Design review of a nanobody against a bacterial cupin domain protein

The target was a cupin type-1 domain-containing protein from bacteria, and the starting design was a nanobody (VHH) of 115 residues. All structures and outcomes below were computed rather than measured, so experiments might show different effects on binding. Residues are numbered sequentially along each chain, without an antibody numbering scheme.

Target sequence: MLNVLQGIPYQAEGMGKRKLVDEKHLLVMQIALRAGQAVPQHNANSNVHLLVLSGEVTVTIDNDGHMLKQGDLLAVAFKSAMSIKNIGAQEATFLVIKTPNPCEMQK

Starting design: QVQLQESGGGLVQPGGSLRLSCAASGSTAGILFLGWYRQPPGKQREWVATIIGKSLLVYADSVKGRFAISRDNAKNTVYLQMNDLKPEDTAVYYCNAYSGGRDSWGQGTQVTVSS

The starting design met the target with all three CDRs and part of its framework. In CDR1, Leu32 lay against the target's Gln41, and Phe33 covered Thr58, Thr60, Lys85 and Ile87. Framework residue Trp47 also touched Ile87. In CDR2, Ile52 rested on the target's Thr58 and Gly65, Leu56 on Gly65 and His66, and Val58 on Met67, while Lys54 formed a backbone-to-backbone hydrogen bond with Asn63 and a salt bridge with Asp64. In CDR3, Tyr98 lay against the target's Ala38 and Lys85, and Asp103 formed a salt bridge with that lysine. Each variant carried one swap in the binder and was compared with the best design so far.

1. Leu56Ile, in CDR2, was expected to hurt binding badly. The leucine had rested on the target's Gly65 and His66, but with isoleucine the binder could not be placed reliably. The two side chains are the same size, but isoleucine branches at the beta carbon, next to the backbone. Bulk in that spot may have kept CDR2 from lying close to the target. The starting design was kept.

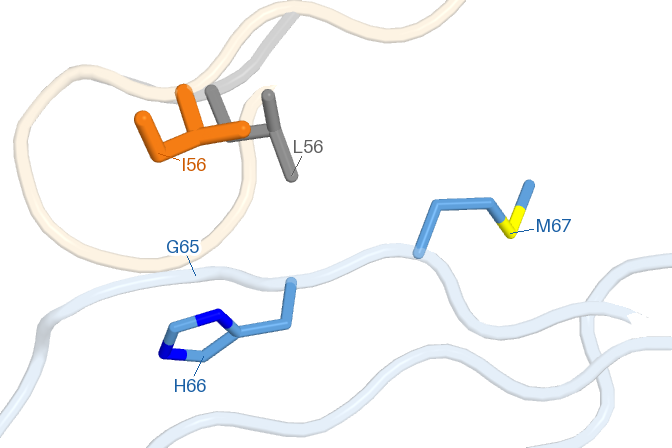
Leu56Ile beside the target's Gly65, His66 and Met67, with the old side chain gray, the new one orange and target residues blue. In every panel, a dashed line is a polar contact in that particular model; only those that persist from model to model count as bonds in the text.

2. With Tyr98Ile in CDR3, the modelled interaction got much weaker. Tyrosine had lain against the target's Ala38 and Lys85, whereas the variant had no dependable docking position. An aromatic ring offers a flat face to the hydrocarbon stem of a lysine, and the shorter, branched isoleucine probably could not replace it. The swap was dropped.

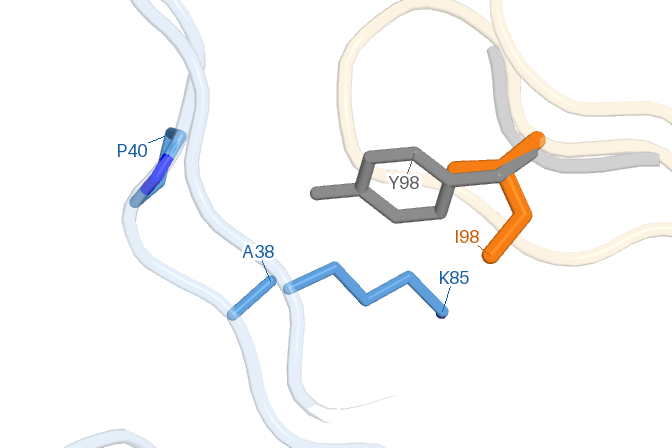
Tyr98Ile, with the variant laid onto the earlier design's pose, near the target's Ala38, Pro40 and Lys85.

3. Val58Tyr, in CDR2, was predicted to destabilize the complex severely. The valine had made a compact hydrophobic contact with the target's Met67, and the model could not settle on a placement once tyrosine stood there. The ring may have needed more room than the site offered. Valine stayed.

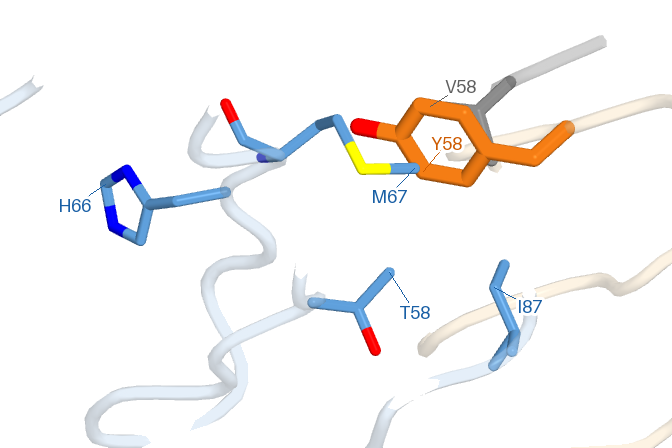
Val58Tyr among the target's Thr58, His66, Met67 and Ile87.

4. Ser99Thr, in CDR3, outperformed the starting design in silico. Neither serine nor threonine touched the target consistently, but the neighboring Gly100 gained a backbone-to-backbone hydrogen bond with the target's Gln41. Threonine's branched side chain limits backbone motion, so it plausibly held the loop in a shape suited to that bond. This variant became the best design so far.

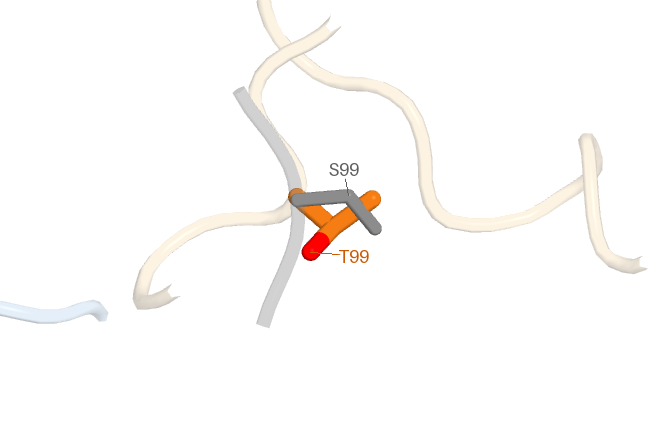
Ser99Thr, with no target residue close enough to be drawn.

5. Ile52Trp, in CDR2, made the design far less likely to bind, by the model. Isoleucine had fitted against the target's Thr58 and Gly65, but the tryptophan variant found no convincing arrangement on the target. A glycine lets a partner approach closely, and the large, rigid indole probably held the surfaces apart. Ile52 was retained.

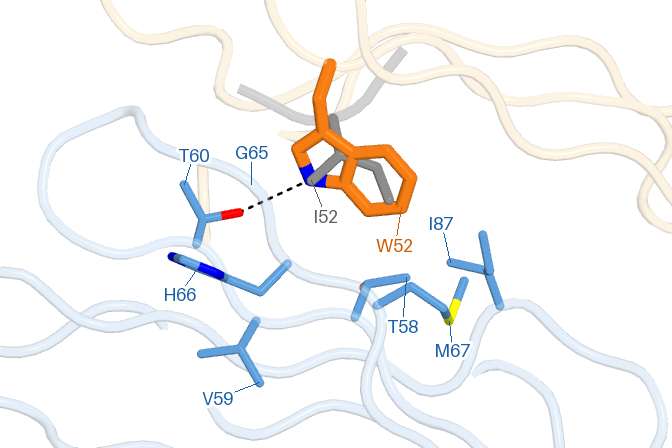
Ile52Trp near the target's Thr58, Thr60, Gly65 and Met67.

6. Tyr98Trp, in CDR3, was predicted to stabilize the complex. In the best design so far, the tyrosine touched only the target's Lys85, while tryptophan reached Ala38 and Ser83 as well. The broader ring system seems to have covered this patch more fully, enough to outweigh the loss of contact between the binder's Ile52 and the target's Gly65. Trp98 was carried forward with Thr99.

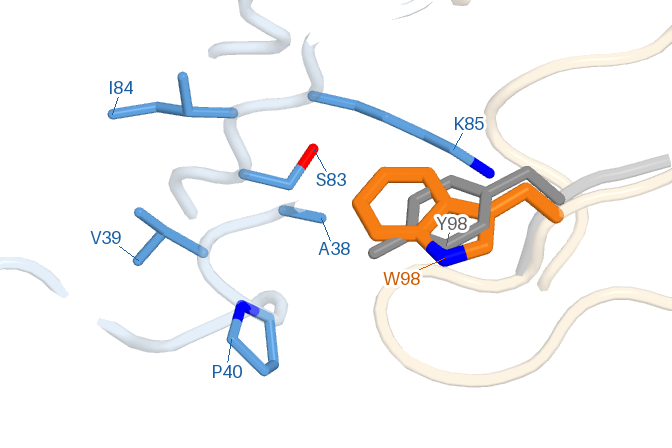
Tyr98Trp beside the target's Ala38, Pro40, Ser83 and Lys85.

7. Ala29Ser, in CDR1, left predicted binding about the same. Neither residue made lasting contact with the target, so the added hydroxyl apparently had no partner there. The swap was not kept.

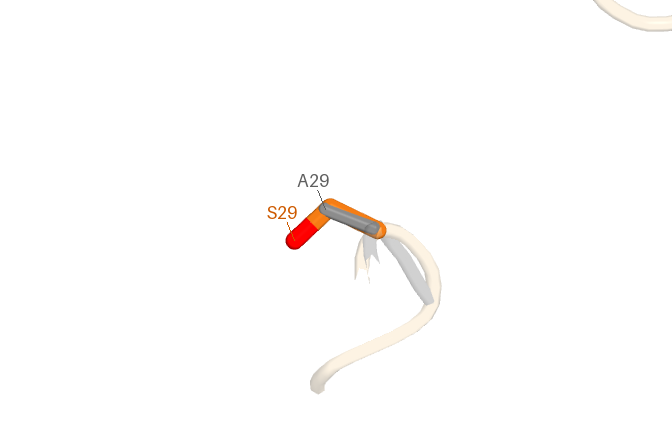
Ala29Ser, with no target residue near enough to appear.

8. Thr28Val, also in CDR1, made no real difference to the modelled interaction. The swap replaced a hydroxyl with a methyl group while keeping nearly the same shape, and neither side chain engaged the target steadily. Thr28 remained.

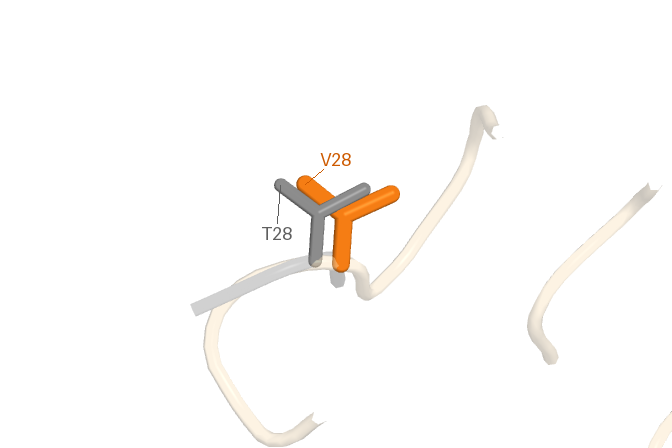
Thr28Val, with no target residue within drawing range.

9. Asp103Tyr, in CDR3, underperformed by a wide margin in silico. The aspartate had formed a salt bridge with the target's Lys85. In the variant, the binder docked differently, and the tyrosine lay against the target's Leu73. The charge pair had probably helped to fix the original orientation, although the added bulk could also have driven the shift. Asp103 was kept.

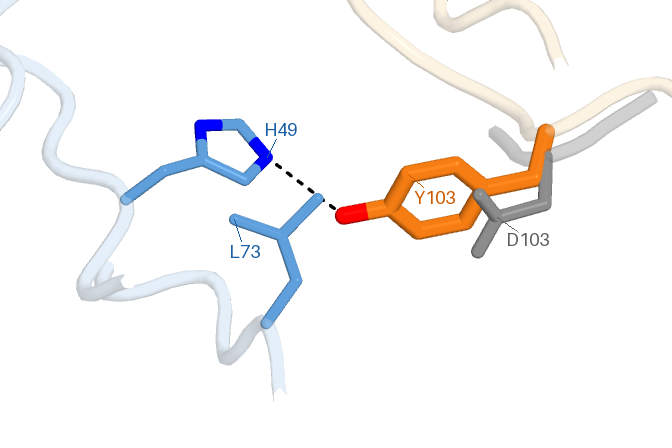
Asp103Tyr, with the old binder laid onto the new pose, near the target's His49 and Leu73.

10. Trp98Ser, in CDR3, was expected to hurt binding greatly. Serine still touched the target's Lys85 and formed a hydrogen bond with it, but it gave up tryptophan's contacts with Ala38 and Ser83. The binder's Phe33 also lost the target's Ile87, and the bond between Gly100 and Gln41 disappeared. A small polar group was evidently a poor trade for a broad ring that may also have supported its neighbors. Tryptophan stayed.

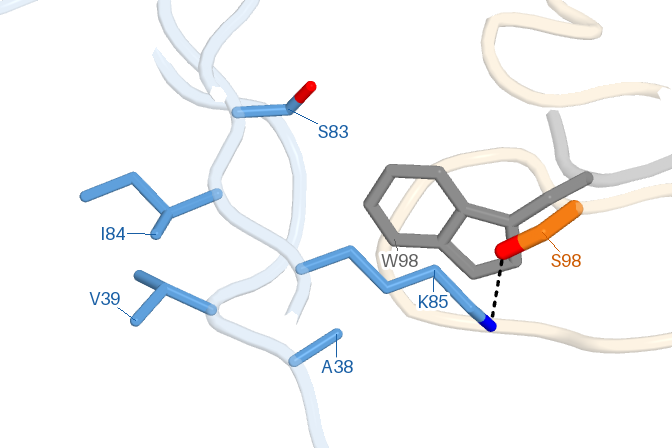
Trp98Ser near the target's Ala38, Ser83, Ile84 and Lys85.

11. With Phe33Leu in CDR1, the modelled interaction got stronger. Phenylalanine had touched the target's Thr58, Thr60, Lys85 and Ile87, and leucine kept only Lys85. However, the binder's Ile52 regained the target's Gly65 and picked up Met67. The smaller side chain may have allowed CDR2 to settle closer, which shows why a swap has to be judged across the whole interface. Leu33 joined Trp98 and Thr99 in the best design so far.

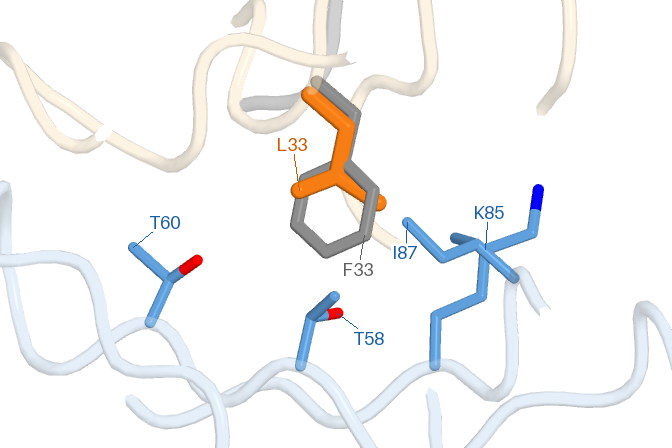
Phe33Leu beside the target's Thr58, Thr60, Lys85 and Ile87.

12. Leu56His, in CDR2, performed about as well as the best design so far in silico. Histidine lay against the target's Gly65 and His66, just as leucine had. Neither residue branches at the beta carbon, so this result, taken with Leu56Ile, suggested that shape near the backbone mattered more here than hydrophobicity. Leucine was retained.

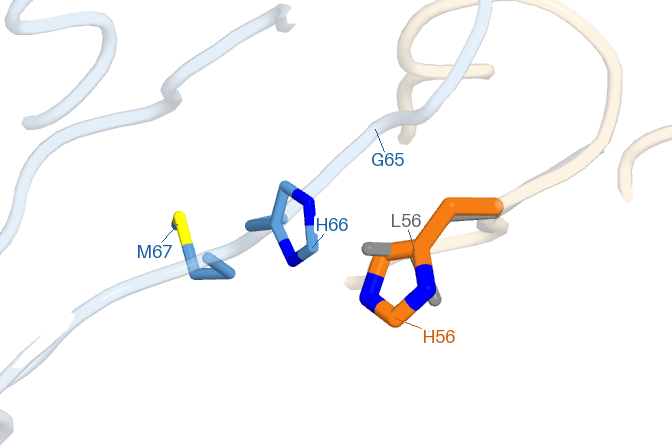
Leu56His next to the target's Gly65, His66 and Met67.

13. Leu33Ile, in CDR1, left the design less likely to bind, by the model. Isoleucine preserved the contact with the target's Lys85, but the binder's Ile52 lost Met67. Moving the branch toward the backbone may have disturbed the fit of CDR2 that leucine had allowed. The swap was set aside.

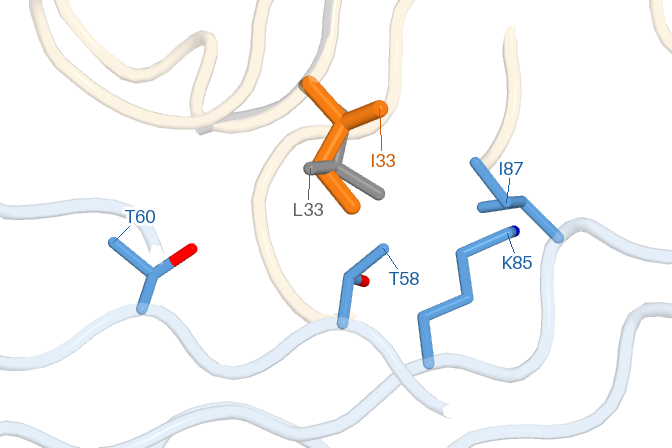
Leu33Ile near the target's Thr58, Thr60, Lys85 and Ile87.

14. Gly100Met, in CDR3, was predicted to destabilize the complex sharply. Glycine's backbone had been hydrogen-bonded to that of the target's Gln41, while methionine made no consistent contact at all. The bond probably depended on a loop shape or a close approach that was easier without a side chain. Gly100 was kept.

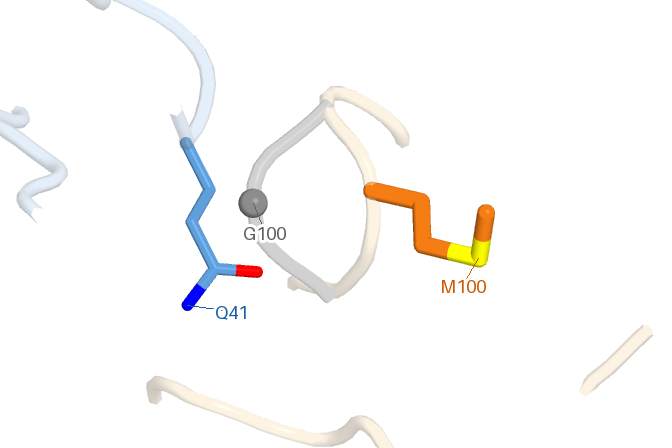
Gly100Met beside the target's Gln41.

15. Leu32Ala, in CDR1, was expected neither to help nor to hurt. Leucine had rested on the target's Gln41, and alanine touched Thr60 instead. The binder's Leu33 also gained the target's Thr58, and Trp98 gained Ile84. These adjustments may have offset the missing leucine contact, but they brought no net advantage, so Leu32 stayed.

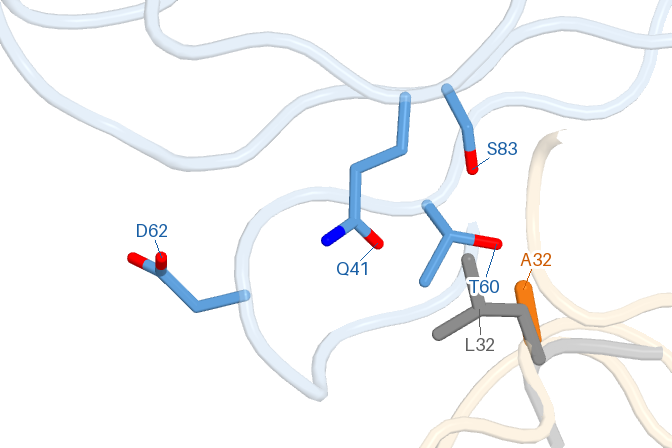
Leu32Ala near the target's Gln41, Thr60, Asp62 and Ser83.

16. Ile52Thr, in CDR2, made the modelled interaction far weaker. Isoleucine had spanned the target's Thr58, Gly65 and Met67, whereas threonine reached only Gly65. The binder's Lys54 also lost its backbone hydrogen bond with the target's Asn63, and a new contact between Leu33 and Thr58 did not compensate. Threonine was probably too small and polar for a site where tryptophan had seemed too large. The swap was dropped.

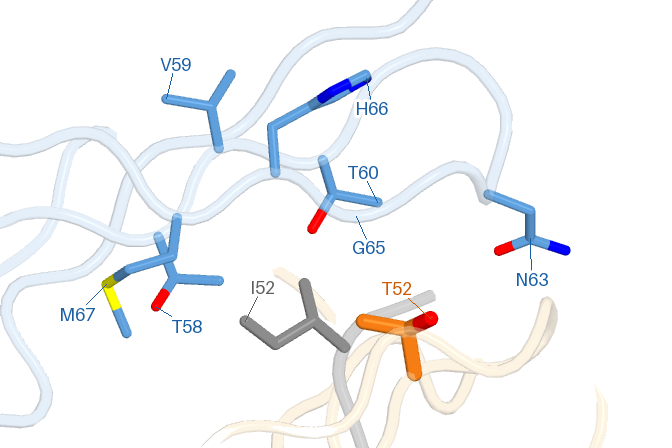
Ile52Thr among the target's Thr58, Asn63, Gly65 and Met67.

The best design overall was Phe33Leu/Tyr98Trp/Ser99Thr, from variant 11. It far outperformed the starting design in silico, and its interface was predicted with confidence.

Final design: QVQLQESGGGLVQPGGSLRLSCAASGSTAGILLLGWYRQPPGKQREWVATIIGKSLLVYADSVKGRFAISRDNAKNTVYLQMNDLKPEDTAVYYCNAWTGGRDSWGQGTQVTVSS

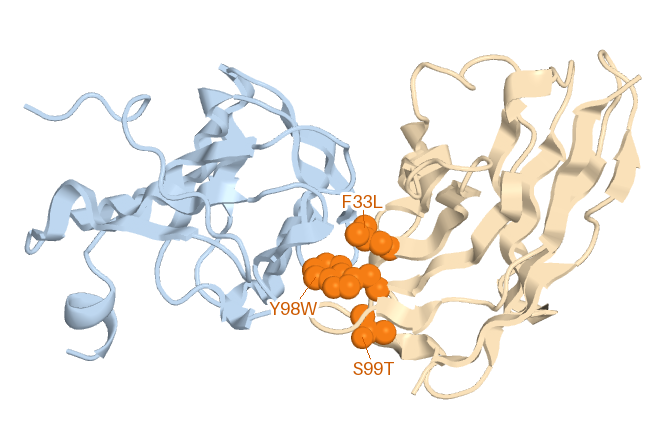
The whole final complex, with the target pale blue, the binder pale orange and the side chains that differ from the start shown as orange spheres.

The predictions favored a binder that fitted closely against the target's strands and formed backbone hydrogen bonds with its loop residues Gln41 and Asn63. The target's Lys85 was a focal point, met by a broad aromatic ring at binder position 98, a leucine at 33 and a negative charge at 103. Tryptophan did best at 98, where it also covered the target's Ala38 and Ser83. Glycine at binder position 100 supplied the bond to Gln41, apparently aided by threonine at 99.

Around the target's Thr58, Gly65, His66 and Met67, the model preferred modestly sized side chains on the binder: isoleucine at 52, leucine or histidine at 56 and valine at 58. The binder's Lys54 supplied the backbone bond to Asn63, and Trp47 touched Ile87, though neither was varied. Binder positions 28, 29 and 32 tolerated the swaps tried there. The predictions argued against large rings at 52 or 58, threonine at 52, isoleucine at 33 or 56, smaller nonaromatic residues at 98, a bulky side chain at 100 and trading the charge at 103 for a neutral ring.